The target is an IS110 family transposase from Alphaproteobacteria.

Target sequence: MSKNHRNGAIPPLNQRLQTAPGVGPIVAATLIAELPELGQLDRRSIAALAGLAPIARDSGKRVGPRSVGGGRPIVRTILYLAALQASRRCAIFRDFRQRLQLAGKPTKAALTATARKLLVTLNAMLASGTDYTPAAAI

Starting binder sequence: EEEEVEVLYYNKKLDTVLIRYKGDAILMFKEDGKLYIFTSRGPDRKPSKKTLEYLERELKRAGIVFDINQ

This is the structural model for those sequences.
Amino acid sequence: MSKNHRNGAIPPLNQRLQTAPGVGPIVAATLIAELPELGQLDRRSIAALAGLAPIARDSGKRVGPRSVGGGRPIVRTILYLAALQASRRCAIFRDFRQRLQLAGKPTKAALTATARKLLVTLNAMLASGTDYTPAAAI
Amino acid sequence: EEEEVEVLYYNKKLDTVLIRYKGDAILMFKEDGKLYIFTSRGPDRKPSKKTLEYLERELKRAGIVFDINQ
């Protein structure tokens, strides 16, 4: 209580993830538990694993007799939640989603694209060991 | 449809709820008076109206009011 200056260690993954918009404790804990590959794969591979890749790729990586895109049912949906929250709280993600909707994309498609953008951002953050930085601050 | 419904996230002000049901994660939210439902099983797999009514009742038992009327 009187001191917490021991900051020689890299922050826990959940703390780093939670610096991103739309990522609270539940999203962070779920990603750590259900998508441990985050930060360990290239962006195309992590998107495919999370079930957010474009539909054209349903090859080779089948882990059983499934007709849908992933073996981790909660990961895709938790990323939809995170994207929804990011689009509500952060101008960067809100403007991205709105641009797609103004271009004619239905809400579900716009949120899917927003979720992919957020996932790629989280993947890069963990791969480089950095916290989220808003584009407006850069 | 008597499977357990687990509430994973709820925000009343934003009309948003995330549940686990029958091994699926279901996000439901309202925007501009319209209900949106996202599942892990793809865009053309929506819960039936009967299932949604069951989910609404179970959410109410958990203290969550989420109106599914269209």

All structures and effects on binding here are computed rather than measured, with each verdict reflecting how a predicted interface was rated.

What does Y9F/A25V do to the starting binder?

Result: Predicted binding is essentially unchanged. Without its hydroxyl, binder residue 9 cannot hydrogen-bond to target Q85, though it still lies against L81. Binder V25 touches target T77 but loses alanine's backbone hydrogen bond to it. The starting binder remains the parent sequence, which is replaced only when a variant improves on it.

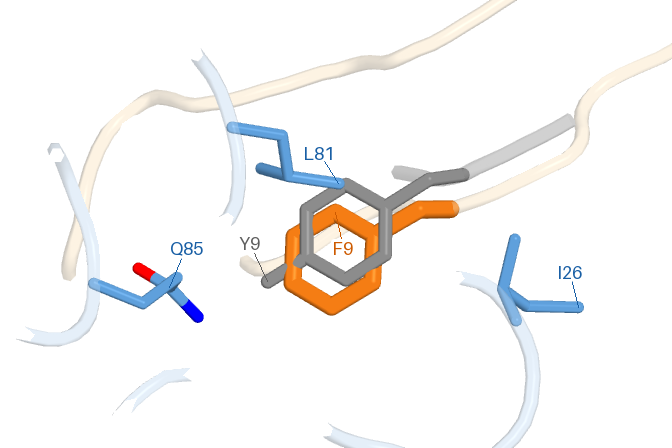
Y9F is shown with the old side chain in gray, the new one in orange, and target I26, L81 and Q85 in blue. Here and below, any dashes link polar atoms that lie close in one sampled model; the discussion ignores those that don't recur across predictions.

How does the binder respond to L8V/D15E?

Result: Predicted binding is improved, and both mutations enter the parent sequence. Neither strand position makes much contact, but binder L18 now reaches target I78 and L81, and binder R20 meets target I74. The benefit may therefore be indirect.

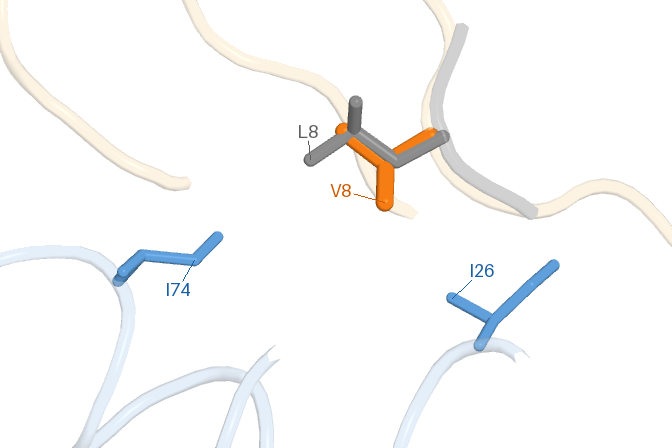
L8V appears with target I26 and I74.

What follows from D24M/F38S/T39S?

Result: Predicted binding is greatly reduced. In the binder's fourth strand, F38 rests against target Y80, K108 and L111, whereas the small, polar serine reaches only Y80. Lost nonpolar packing is a plausible cause, since the other mutated positions hardly meet the target.

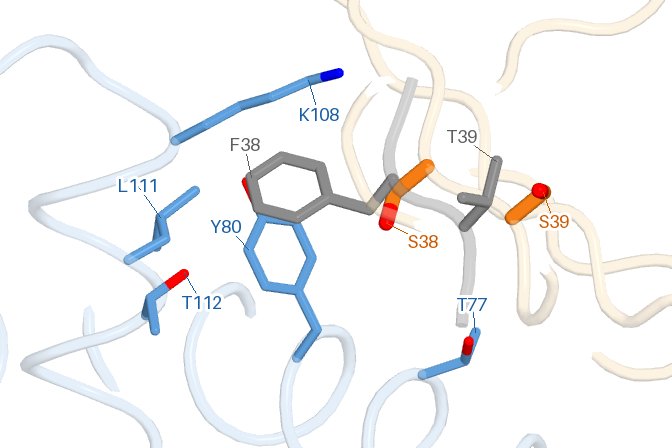
F38S/T39S is shown near target T77, Y80, K108 and L111.

Does S40Q/G42D/K46W make a difference?

Result: These loop mutations leave predicted binding about the same. Binder Q40 trades serine's contact with target P73 for hydrogen bonds to R72, R76 and T77, while binder residues 42 and 46 stay peripheral. Extra hydrogen bonds need not bring a net gain.

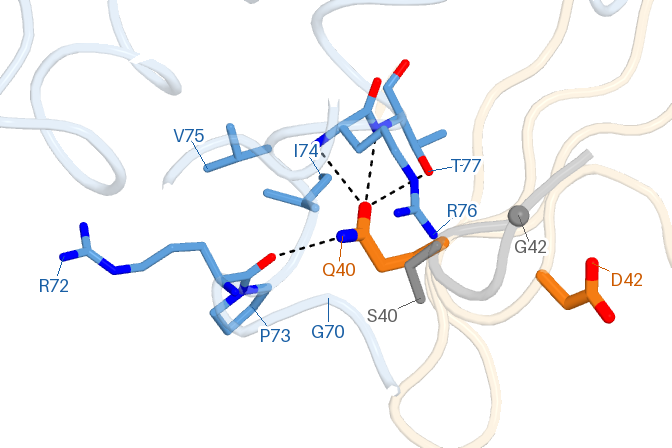
S40Q/G42D appears with target R72, P73, R76 and T77.

What is the effect of E4P/K30R/F38M?

Result: This variant improves predicted binding and becomes the parent sequence. Binder M38 keeps phenylalanine's contacts with target Y80, K108 and L111, while binder P4 and R30 make little or no contact. Flexible methionine may fit better, but the contacts do not reveal which mutation helps.

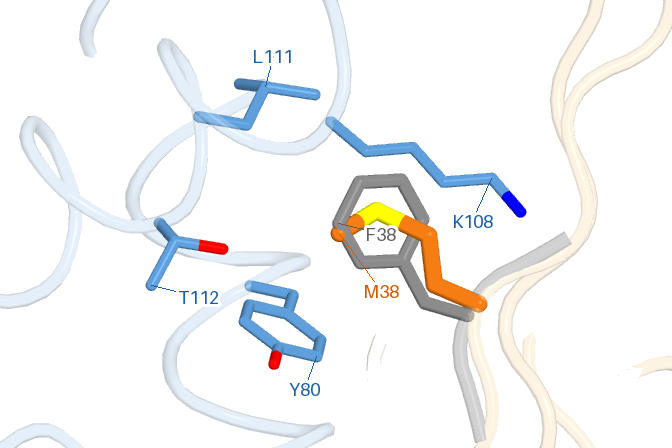
F38M is shown among target Y80, K108, L111 and T112.

How does V8T/L14I/S40D fare?

Result: Predicted binding is reduced. Binder loop residue 14 loses its backbone hydrogen bond to target R88, and binder L18 parts from target T77, I78 and L81. New hydrogen bonds from binder D40 to target I74 and T77 apparently do not compensate.

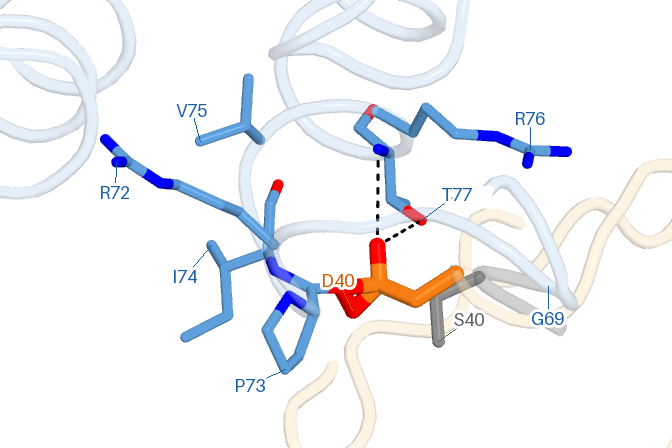
S40D appears beside target P73, I74 and T77.

What happens with N11D/Y36F/G42D?

Result: Predicted binding is effectively unchanged. Binder F36 gives up tyrosine's hydrogen bond to target T107 but lies against T107 and K108, suggesting that the hydroxyl is dispensable. The other mutated positions have little or no target contact.

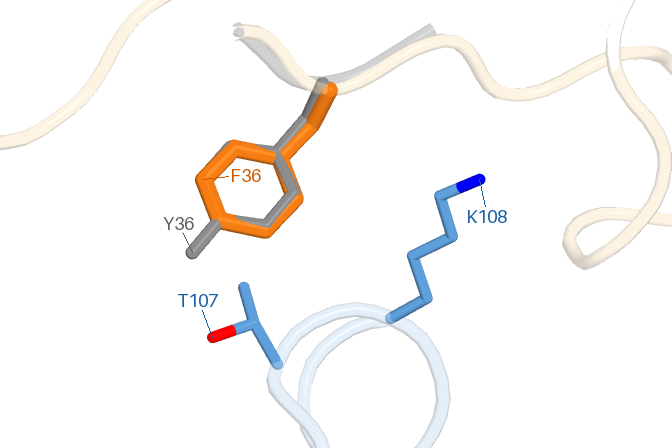
Y36F is shown with target T107 and K108.

What about Y36F/I37S, in the binder's fourth strand?

Result: Predicted binding is sharply reduced, and the binder cannot be placed reliably. In the parent sequence, the I37 backbone hydrogen-bonds to target K108. Because Y36F is tolerated in the previous variant, suspicion falls on I37S, which may unsettle the strand.

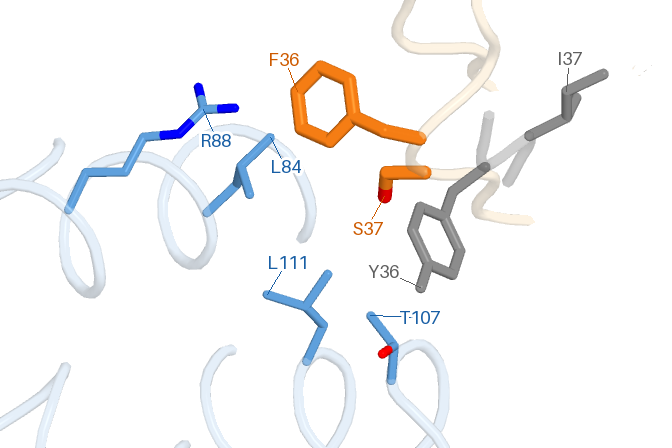
Y36F/I37S is overlaid on the parent's pose, near target L84, R88, T107 and L111.

What does Y9F/A25V do in the current parent sequence?

Result: This time predicted binding is reduced. The hydrogen bond to target Q85 disappears again, and although binder V25 keeps alanine's contacts, binder L18 loses target T77, I78 and L81. The same mutations may cost more now that L18 has more packing to lose.

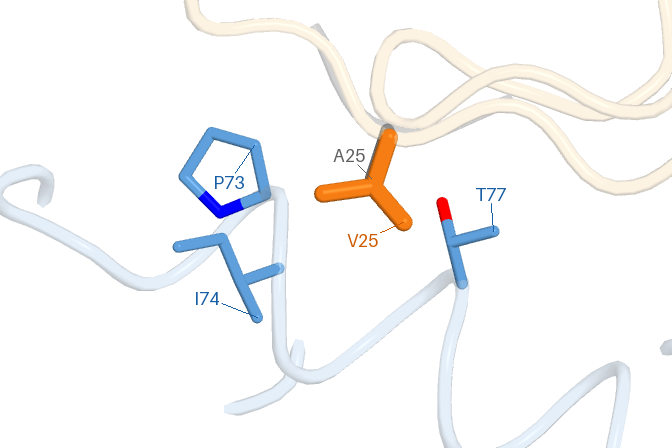
A25V appears with target P73, I74 and T77.

How does L14G/I37S affect the interface?

Result: Predicted binding is greatly reduced. The mutated positions lose their backbone hydrogen bonds to target R88 and K108, respectively. The binder shifts, and its Y9 leaves target L81 and Q85. The larger original side chains may hold the backbone in position.

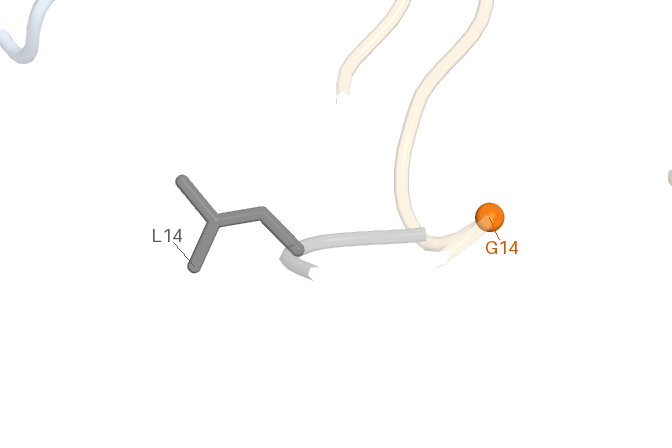
L14G is shown with the old binder overlaid on the new pose and no target residue near enough to draw.

What comes of A25N/F29L, in the binder's third strand?

Result: Predicted binding is strongly reduced, with no dependable model of the complex. In the parent sequence, A25 sits against target I74 and T77, and binder F29 covers target L84 and L111. A larger polar residue at the first site, or loss of the ring at the second, could spoil that fit.

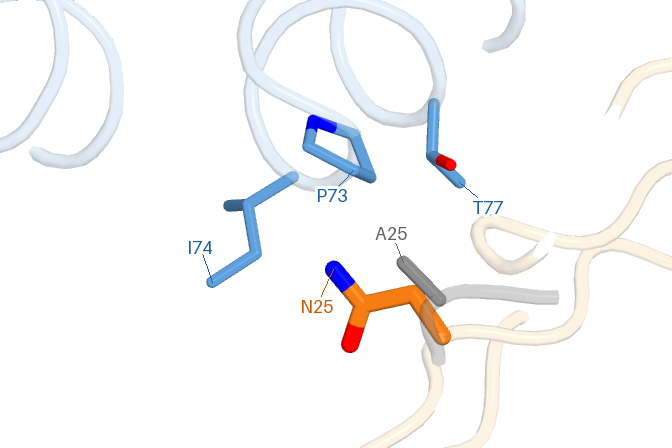
A25N is shown near target P73, I74 and T77.

How does L27R/T39L compare with the parent sequence?

Result: Predicted binding is much reduced, and the binder's placement is too uncertain to assign contacts. Binder L27 normally nestles against target Y80 and L81, a hydrophobic patch likely to suit charged arginine poorly. T39L may also contribute.

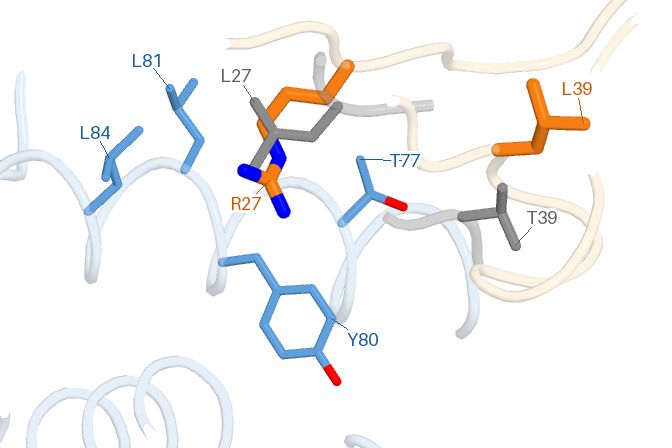
L27R/T39L appears with target T77, Y80, L81 and L84.

What is the outcome of Y9F/A25V/R61K?

Result: There is a large reduction in predicted binding. Binder F9 lacks the hydrogen bond to target Q85, while binder L18 and R20 lose target I78 and I74, respectively. Residue 61, in the binder's helix, makes no lasting target contact, so the contacts do not explain why the drop exceeds that of Y9F/A25V.

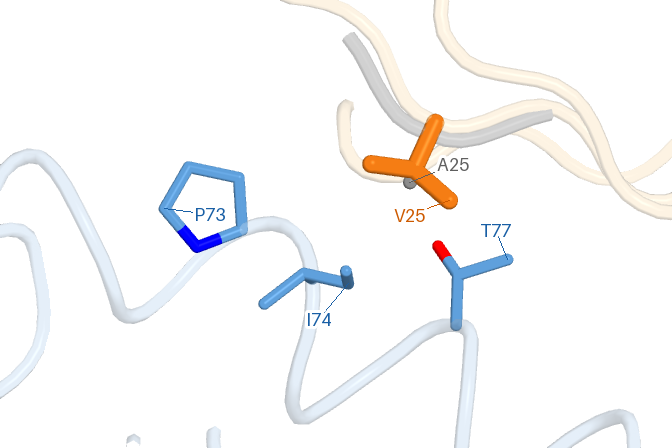
A25V is drawn beside target P73, I74 and T77.

What does L18W/M38V/T39L change?

Result: Predicted binding is greatly reduced. In the binder's second strand, W18 adds contact with target I74 and hydrogen bonding to T77, but binder A25 loses its own bond to T77. The shorter binder V38 also falls short of target L111. Crowding at one site and a gap at the other could both matter.

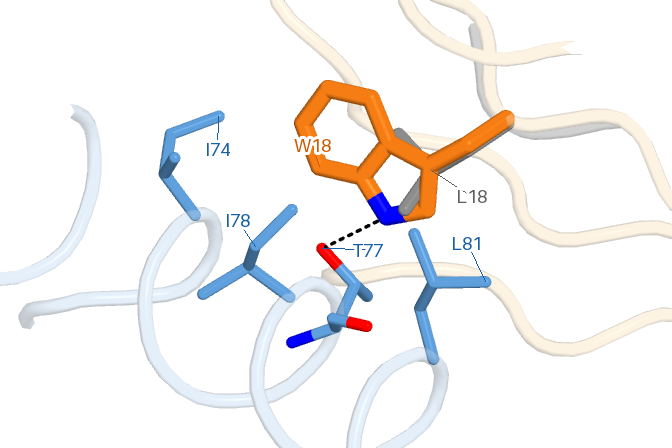
L18W is shown with target I74, T77, I78 and L81.

How does the interface respond to A25D/L27W?

Result: The pair reduces predicted binding steeply. Binder W27 spreads onto target T77 and L84, but binder D25 loses T77, and binder T16 no longer hydrogen-bonds to target R88. Binder L18 also leaves target I78 and L81. Added bulk, or a charge beside the target's nonpolar I74, may disturb how the strands sit.

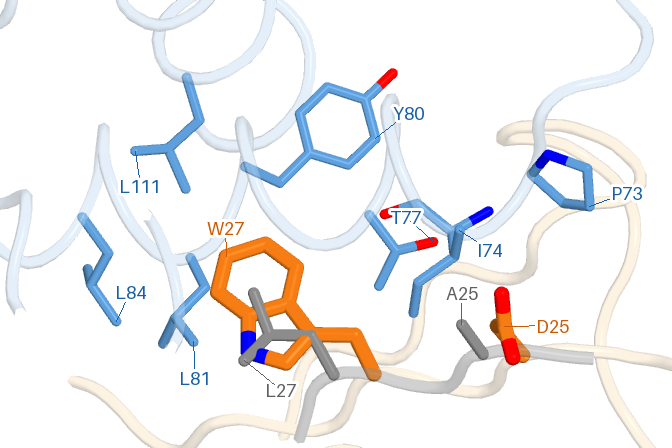
A25D/L27W appears among target I74, T77, Y80, L81 and L84.

Where does Y9L/A25L lead?

Result: Predicted binding is reduced. Binder L9 touches target I26 instead of L81 and Q85, and binder L25 lacks the backbone hydrogen bond to target T77. Binder L18 loses its packing too, perhaps because a larger neighbor holds it away.

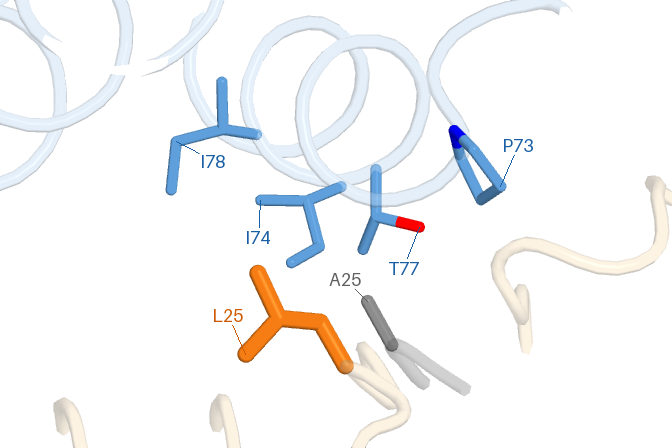
A25L is shown near target P73, I74, T77 and I78.

What happens with A25V/M38F/I68L?

Result: This variant reduces predicted binding. Binder F38 meets the same target residues as methionine, and binder residue 68 stays off the interface. Binder V25 lacks the backbone hydrogen bond to target T77, and binder L18 again loses its packing, which may account for the decline.

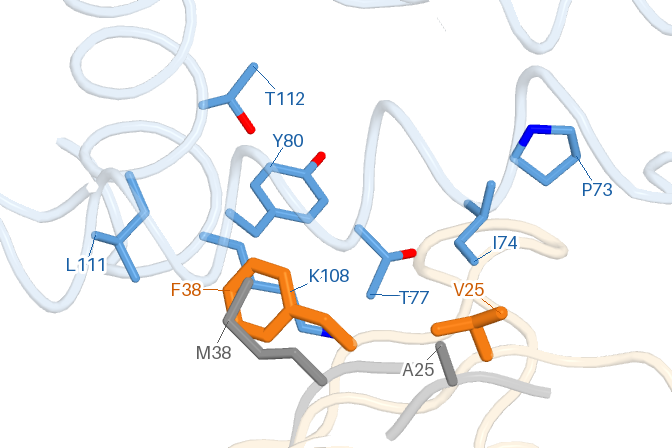
A25V/M38F appears with target I74, T77, Y80, K108 and L111.

The best design carries E4P/L8V/D15E/K30R/F38M, and its predicted binding is greatly improved over the start, with a confidently modelled interface.

Final binder sequence: EEEPVEVVYYNKKLETVLIRYKGDAILMFREDGKLYIMTSRGPDRKPSKKTLEYLERELKRAGIVFDINQ

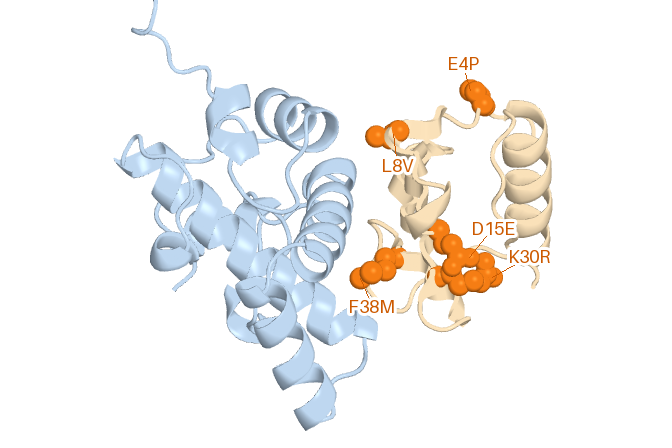
The whole final complex shows the target in pale blue, the binder in pale orange, and side chains that differ from the start as orange spheres.

For this target, the predictions favor strands that lay well-fitted hydrophobic side chains across its helices. Binder L18 covers target T77, I78 and L81, and binder L27 meets target Y80 and L81. Binder F29 lies on target L84 and L111, while a long nonpolar residue at binder position 38, methionine in the best design, spans target Y80, K108 and L111. Small alanine appears best suited to binder position 25, where the backbone hydrogen-bonds to target T77.

Around this core, the favored design keeps polar links from binder Y9 to target Q85, binder T16 and the L14 backbone to target R88, binder E31 to target R97, and the binder I37 and P43 backbones to target K108. An aromatic ring seems sufficient at binder position 36, beside target T107.

The predictions disfavor variants with bulkier or charged residues at binder positions 18, 25 and 27, or small ones at 14, 37 and 38, although these lessons are inferred from combined mutations. They favor preserving the fit of the core, particularly around binder L18, over simply adding contacts.